User: The target is a MarR family transcriptional regulator from Burkholderiaceae: MYDMRLDPQGNLLPGKTWDDSPGLPPAEAEMVLSMLDVPITIDRCFVQICGDLAAAAMLTELSTVESETGRHHDWLQVAPDEFARRLALTQSQQRAARRLLRSKGLIAHRRRKTLLADEFRILWPAVLALLQRKAEERTAHIVWPPVRPGQPQQLNQLQEVQS

The starting nanobody, numbered sequentially, is: QVQLVESGGGLVQAGGSLRLSCVVSGSFSDNYIAGWYRQAPGKQRELVAAILSTGNTVYVDSVKGRFTISKDNAKKTVYLQMNSLKPEDTADYFCNLDVIGDDGISVWGQGTQVTVSS

Computed backbone of the complex, before any changes:
Amino acid sequence: MYDMRLDPQGNLLPGKTWDDSPGLPPAEAEMVLSMLDVPITIDRCFVQICGDLAAAAMLTELSTVESETGRHHDWLQVAPDEFARRLALTQSQQRAARRLLRSKGLIAHRRRKTLLADEFRILWPAVLALLQRKAEERTAHIVWPPVRPGQPQQLNQLQEVQS
Amino acid sequence: QVQLVESGGGLVQAGGSLRLSCVVSGSFSDNYIAGWYRQAPGKQRELVAAILSTGNTVYVDSVKGRFTISKDNAKKTVYLQMNSLKPEDTADYFCNLDVIGDDGISVWGQGTQVTVSS
């Protein structure tokens, strides 16, 4: 937040540029958008398999770097400053996210002494195996035929058999 | 020192079958991913199938139901049974072993060519 978002009395301008009222000034909206950084993108499927937003953000960023560099199934060099800049993660948060991803077998990590740089590799078969397992868990919970409200014993039995 | 040797490639008619073998030599931990990848001329290398040390398998959609990955722990060998082969399956096939948990050991074979003629 910076002071340009205040009215002449110093009050915050809540909702003026974002409410539904006609006549939202395009210049103010354009100015706010021009000052915003690129949003942090986190793939929802990675959140589901990581169970942690910072780890999912790191995995998403690594998959983006892999795609942008074309180094498919290969070591990716990512500077610590780059994770901080792109994901807004502190060094402590990066270490915790990296540790979680390694413990789940989703990445390999090494430090190249000659480059003083961290290298990462996504273990795609492990990632895909977890994604596949999550998809199978959703399918296994489908009750057929659909259970209507008011059938207590049959509903419980059907759900237990499918879990 | 871990080494991988692929075999079993060759020329086959569409609809035919091949079995690729990947013999793993050397010592490695029991937490690993073994996989088959392929690369057609002018294309990126892509995953075909993988088997985790737990026994879990993963297949890309284009080969599901046609290809089967398996392993023989006693022979330290990973197999890819390829049935109902199509011309688009033509590629160099590579075996890979990733050892999970330690410094990310990843080893590749030199590949075996599979050519499927129409």

Model: All structures and binding outcomes here are computed predictions, not measurements.

User: Do the binder swaps Ile33 to Thr, Asp103 to Met and Ser106 to Asn strengthen or weaken binding?

Model: They are predicted to weaken it greatly. In CDR1, Ile33 rests against target Leu123, Pro125 and Ala126, while the smaller, polar threonine keeps only Pro125. In CDR3, Met103 finds no lasting partner and Asn106 meets target Arg121. Lost hydrophobic contact may matter, but the pose also shifts and no swap is isolated.

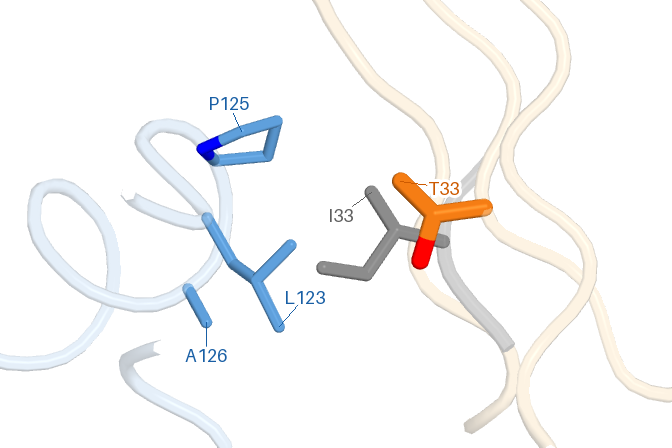
Ile33 to Thr beside target Leu123, Pro125 and Ala126, with the old side chain gray, the new orange and the target blue. These views use one predicted model apiece and draw its polar contacts as dashes; the discussion ignores those that don't recur across predictions.

User: With Gly104 to Leu, would the binder hold on more firmly?

Model: Yes, more firmly in the prediction, and this becomes the reference, the design later trials build on. The CDR3 glycine has no stable contact, whereas leucine reaches target Trp75, Ala108, Arg121 and Leu123 as the binder shifts. It probably helps by covering largely nonpolar surface.

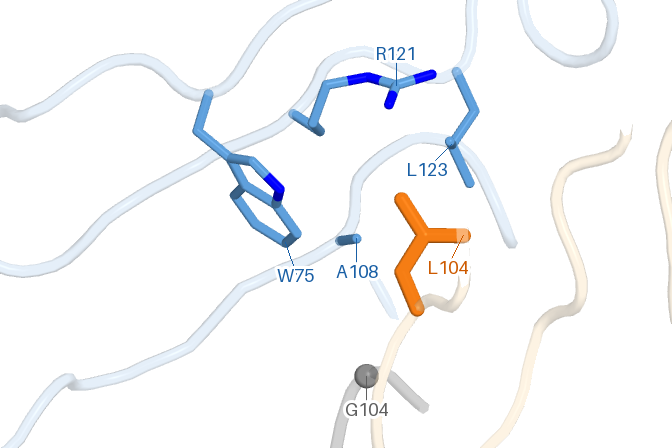
Gly104 to Leu with target Trp75, Ala108, Arg121 and Leu123.

User: Is binding preserved with Ala50 to Glu and Ile100 to Phe?

Model: No, predicted binding falls sharply. In the reference, Ala50 of CDR2 touches target Pro125, and Ile100 of CDR3 touches target Leu123. Charge or bulk may fit poorly there, but the variant cannot be placed reliably, so its contacts are unknown.

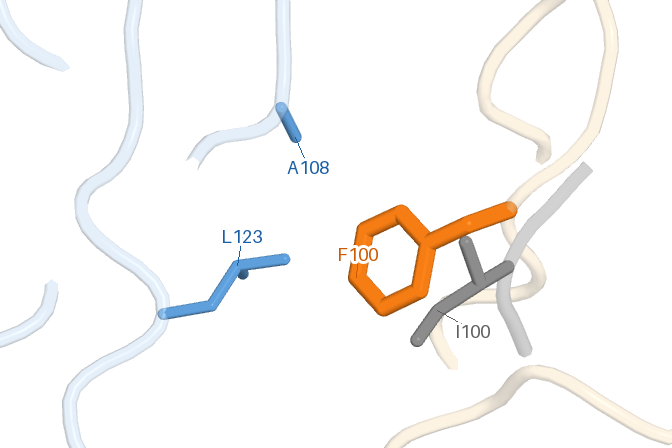
Ile100 to Phe near target Ala108 and Leu123.

User: Should I be worried or hopeful about Leu52 to Ile with Gly101 to Ser?

Model: Worried, as binding is predicted to worsen greatly. In CDR2, positions 52 and 58 both lose target Pro125, and Ile52 only grazes target Ala126 and Ala129. Ser101 loses glycine's faint contact with target Arg102. Isoleucine's branch near the backbone may suit the proline less well.

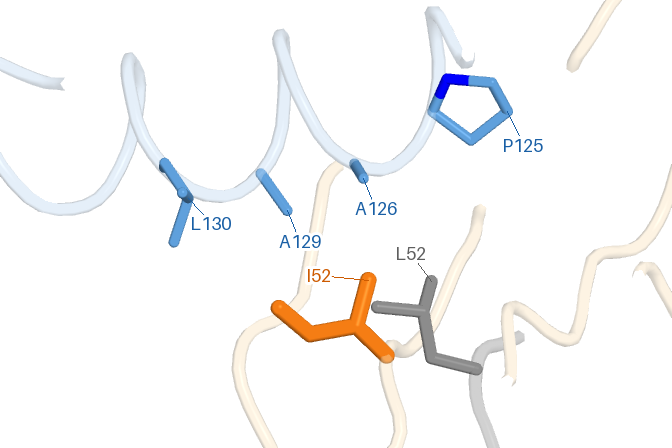
Leu52 to Ile near target Pro125, Ala126 and Ala129.

User: Would I welcome or regret ordering Asp98 to Glu with Ile105 to Tyr?

Model: Probably regret it, since modelled binding is far worse. In the reference's CDR3, Asp98 forms a salt bridge with target Arg121, while Ile105 has no regular partner. Glutamate keeps the charge but may be too long, though no dependable pose emerges to confirm that.

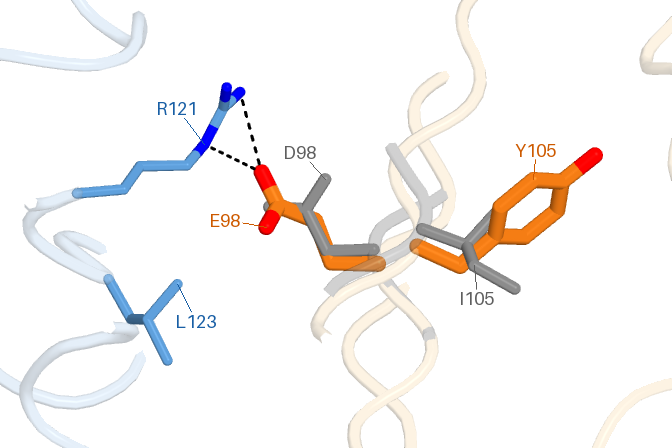
Asp98 to Glu and Ile105 to Tyr with target Arg121 and Leu123.

User: Does binding get worse or better with Thr57 to Ser and Leu104 to Val?

Model: Much worse, by the prediction. The binder shifts, and position 57 in CDR2 loses its backbone hydrogen bond to target Gln132. Valine retains only target Ala108 among leucine's partners, perhaps because it is too short.

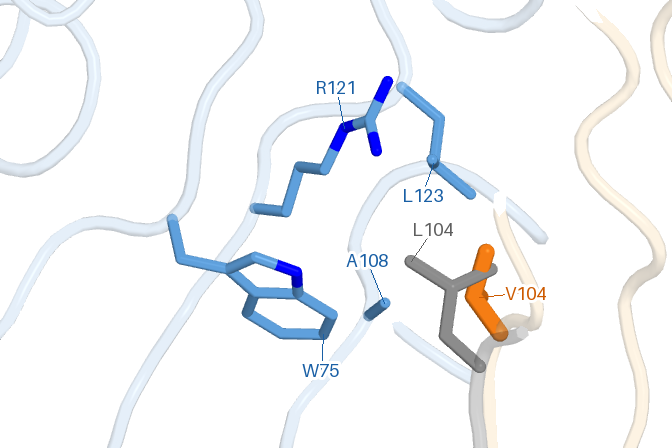
Leu104 to Val with target Trp75, Ala108, Arg121 and Leu123.

User: Do Asp98 to Asn, Gly101 to Tyr and Asp102 to Ser strengthen or weaken binding?

Model: They are predicted to weaken it. The binder sits differently, with neutral Asn98 against target Leu131 and its salt bridge to target Arg121 gone. Tyr101 and Ser102 make no lasting contact, and Asp102's backbone hydrogen bond to target Arg102 is lost. Removing acids near these arginines plausibly contributes.

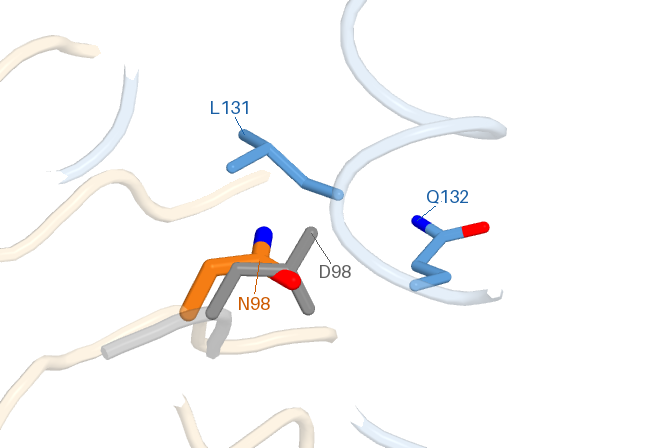
Asp98 to Asn near target Leu131 and Gln132, with the old binder overlaid on the new pose.

User: Would Val58 to Met with Leu104 to Asp give a firmer hold?

Model: Yes, the predicted hold is firmer, and this becomes the reference. In a shifted pose, Asp104 trades leucine's broad packing for a salt bridge to target Arg102 and a hydrogen bond to target His109's backbone, while still touching Ala108. Met58 keeps target Leu128 but loses Pro125 and Ala129, and binder Asn96 gains a hydrogen bond to target Arg121. The polar links may explain the gain, though the swaps come together.

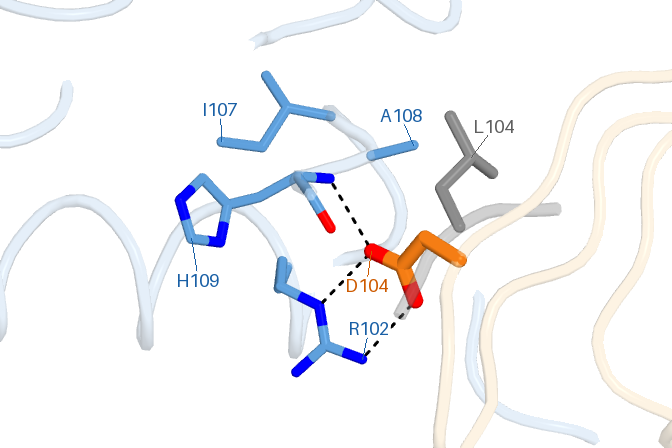
Leu104 to Asp near target Arg102, Ala108 and His109, with the old binder overlaid on the new pose.

User: Is binding preserved with Ser29 to Arg?

Model: Yes, predicted binding is essentially preserved, and the reference stays. The pose moves, but neither side chain at this CDR1 position steadily engages the target.

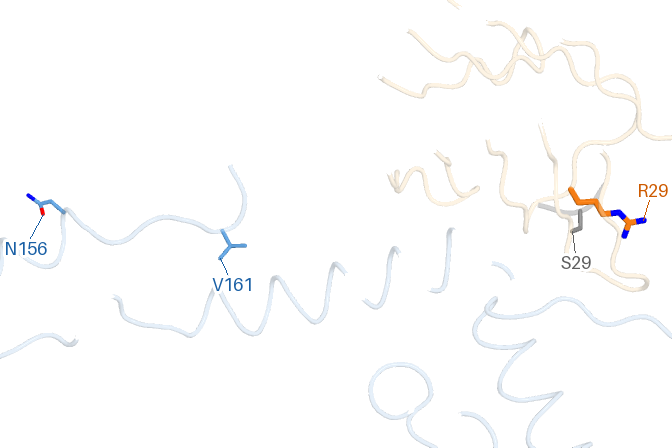
Ser29 to Arg with target Asn156 and Val161.

User: How should I feel about Tyr32 to His, Asn56 to Tyr and Asp104 to Phe?

Model: Concerned, because predicted binding drops steeply. Phe104 recovers leucine's former partners but gives up the links to target Arg102 and His109. Tyr56 reaches target Leu130 and Arg133, and position 32 stays unengaged. As the binder shifts, its framework Tyr37 and Gln44 lose target His73 and His72. The added packing apparently cannot offset these losses.

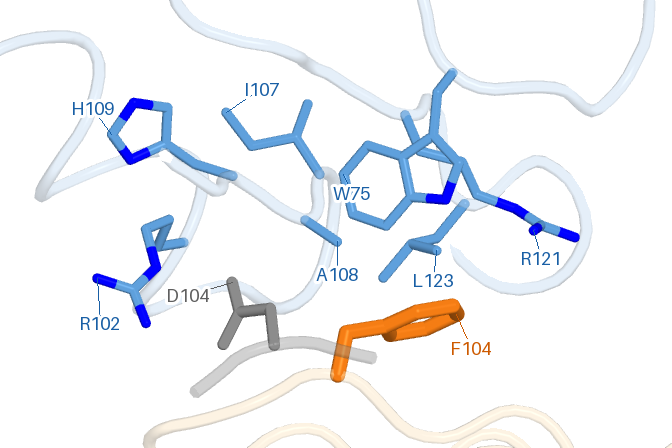
Asp104 to Phe among target Trp75, Arg102, His109 and Leu123.

User: Would I welcome or regret ordering Asn31 to His with Ser106 to Ile?

Model: Probably regret it, as computed binding is far weaker. The reference's Asn31 has no stable contact, but its Ser106 lies against target Trp75 and hydrogen bonds to target Arg121. Isoleucine lacks the hydroxyl, a possible cause, although the variant's placement is too uncertain to tell.

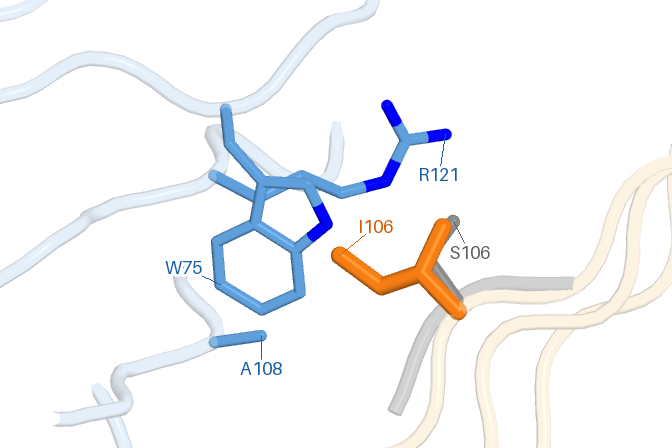
Ser106 to Ile near target Trp75 and Arg121, with the variant overlaid on the earlier pose.

User: Does binding get worse or better with Asn56 to Ile, Thr57 to Leu and Met58 to Val?

Model: Better, by the prediction, and this becomes the reference. Ile56, like asparagine, only brushes the target, and position 57 has no steady partner before or after. With the pose shifting, position 58 moves from target Leu128 to Ala129, and binder Leu52 regains target Pro125. CDR2 may sit better on this helix, but the contacts do not clearly explain the gain.

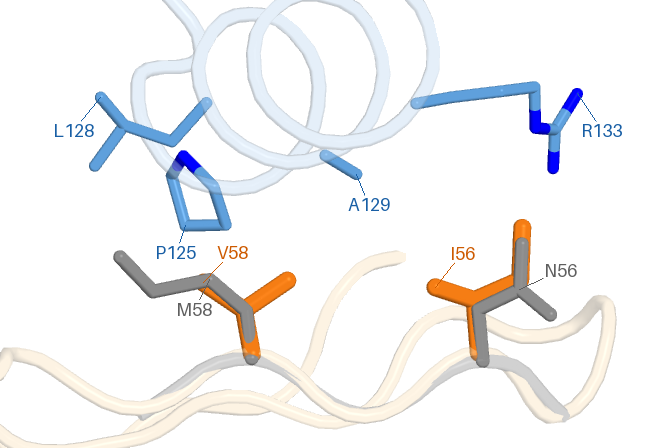
Met58 to Val and Asn56 to Ile with target Pro125, Leu128, Ala129 and Arg133.

User: Do Val58 to Phe, Ile100 to Leu and Ser106 to Gly strengthen or weaken binding?

Model: They are predicted to weaken it severely. Phe58 exchanges target Ala129 for Leu128 and Gln132, Leu100 loses target Arg102, and Gly106 loses the hydrogen bond to target Arg121. Binder Leu52 also leaves target Pro125 and Ala126. Any of these could contribute.

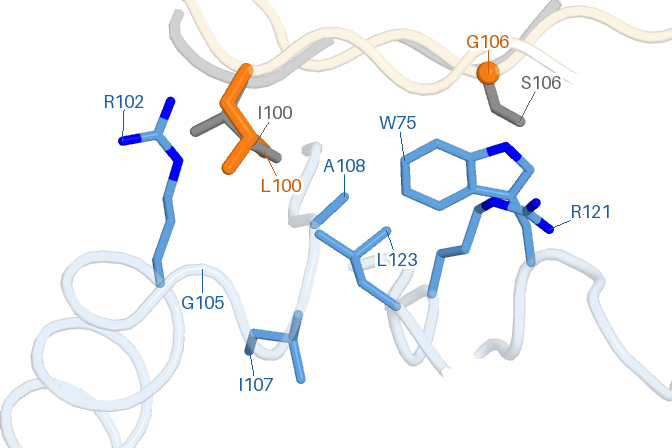
Ile100 to Leu and Ser106 to Gly among target Trp75, Arg102, Arg121 and Leu123.

User: Would Ser106 to Gly alone give a firmer hold?

Model: No, the modelled hold is far weaker. Glycine only skims target Trp75 and loses target Arg121, while binder Val58 slips off target Ala129. This trial isolates the serine, whose hydroxyl and close fit probably both matter.

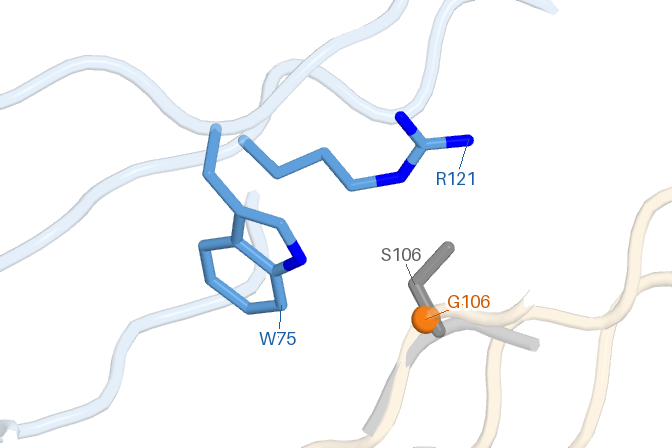
Ser106 to Gly beside target Trp75 and Arg121.

User: Is binding preserved with Ile33 to Gly, Ile56 to Leu and Asp98 to Tyr?

Model: No, predicted binding is greatly reduced. Gly33 loses target Leu123 and Pro125, while Leu56 remains marginal. Tyr98 keeps target Leu123 but cannot form the salt bridge to target Arg121. Lost packing and lost charge are both plausible causes.

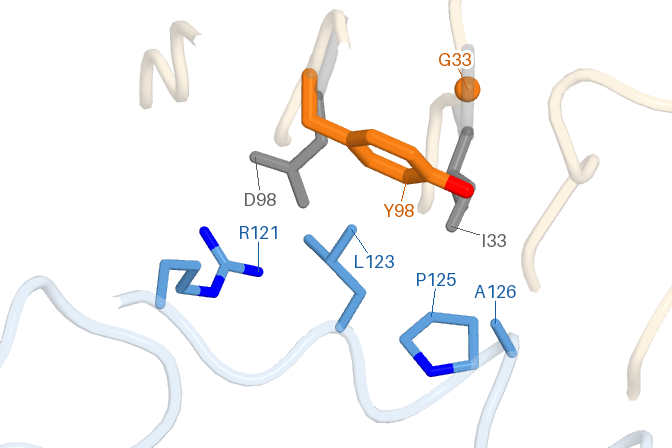
Asp98 to Tyr and Ile33 to Gly with target Arg121, Leu123 and Pro125.

User: Should I be worried or hopeful about Asn96 to Arg?

Model: Worried, as binding is expected to be far worse. Asn96 in CDR3 hydrogen bonds to target Arg121, whereas arginine brings a like charge close, probably repelling it. Binder Leu52, Asp98 and Ile100 also lose some packing.

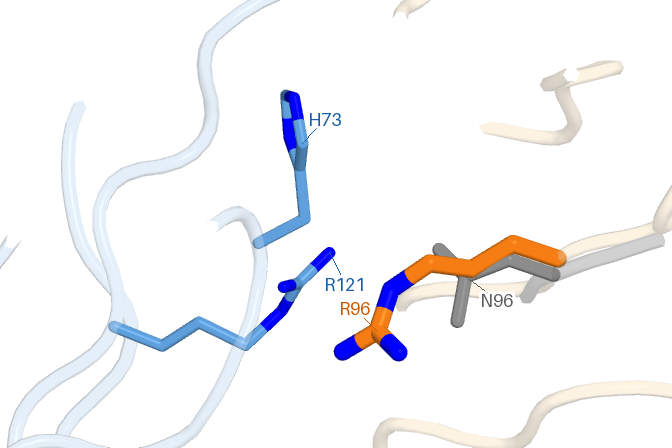
Asn96 to Arg near target His73 and Arg121.

User: Which design is best overall, and what does this target want?

Model: The last reference carries Asn56 to Ile, Thr57 to Leu and Gly104 to Asp, and is predicted to bind far better than the start, with a confidently modelled interface: QVQLVESGGGLVQAGGSLRLSCVVSGSFSDNYIAGWYRQAPGKQRELVAAILSTGILVYVDSVKGRFTISKDNAKKTVYLQMNSLKPEDTADYFCNLDVIGDDDISVWGQGTQVTVSS

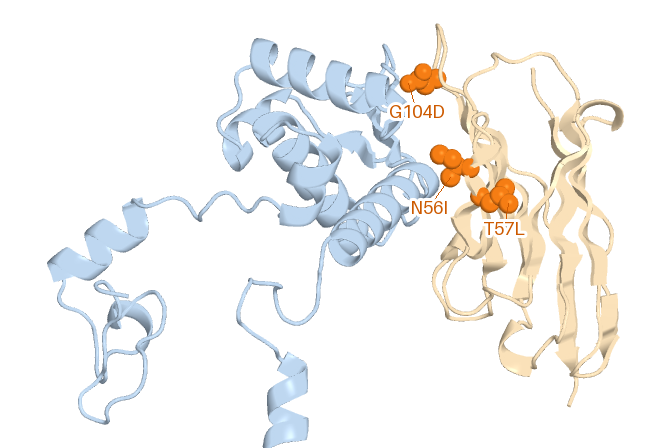
The final complex, with the target pale blue, the binder pale orange and side chains changed from the start as orange spheres.

The predictions favor short acidic and polar CDR3 side chains facing the target's arginines: Asn96, Asp98 and Ser106 at target Arg121, and Asp104 at target Arg102. Leucine at 104 also improves on glycine, apparently through packing.

They favor aliphatic side chains at binder Ile33, Leu47, Ala50, Leu52, Val58 and Ile100, covering target Leu123, Pro125, Ala126 and Ala129. Framework Tyr37, Gln44 and Trp108 complete the interface against target His72 and His73.

They most clearly disfavor arginine at binder position 96 and glycine at 106. Combined swaps suggest, less certainly, that it is best to avoid replacing Asp98, shrinking Ile33 or adding aromatic bulk to CDR3.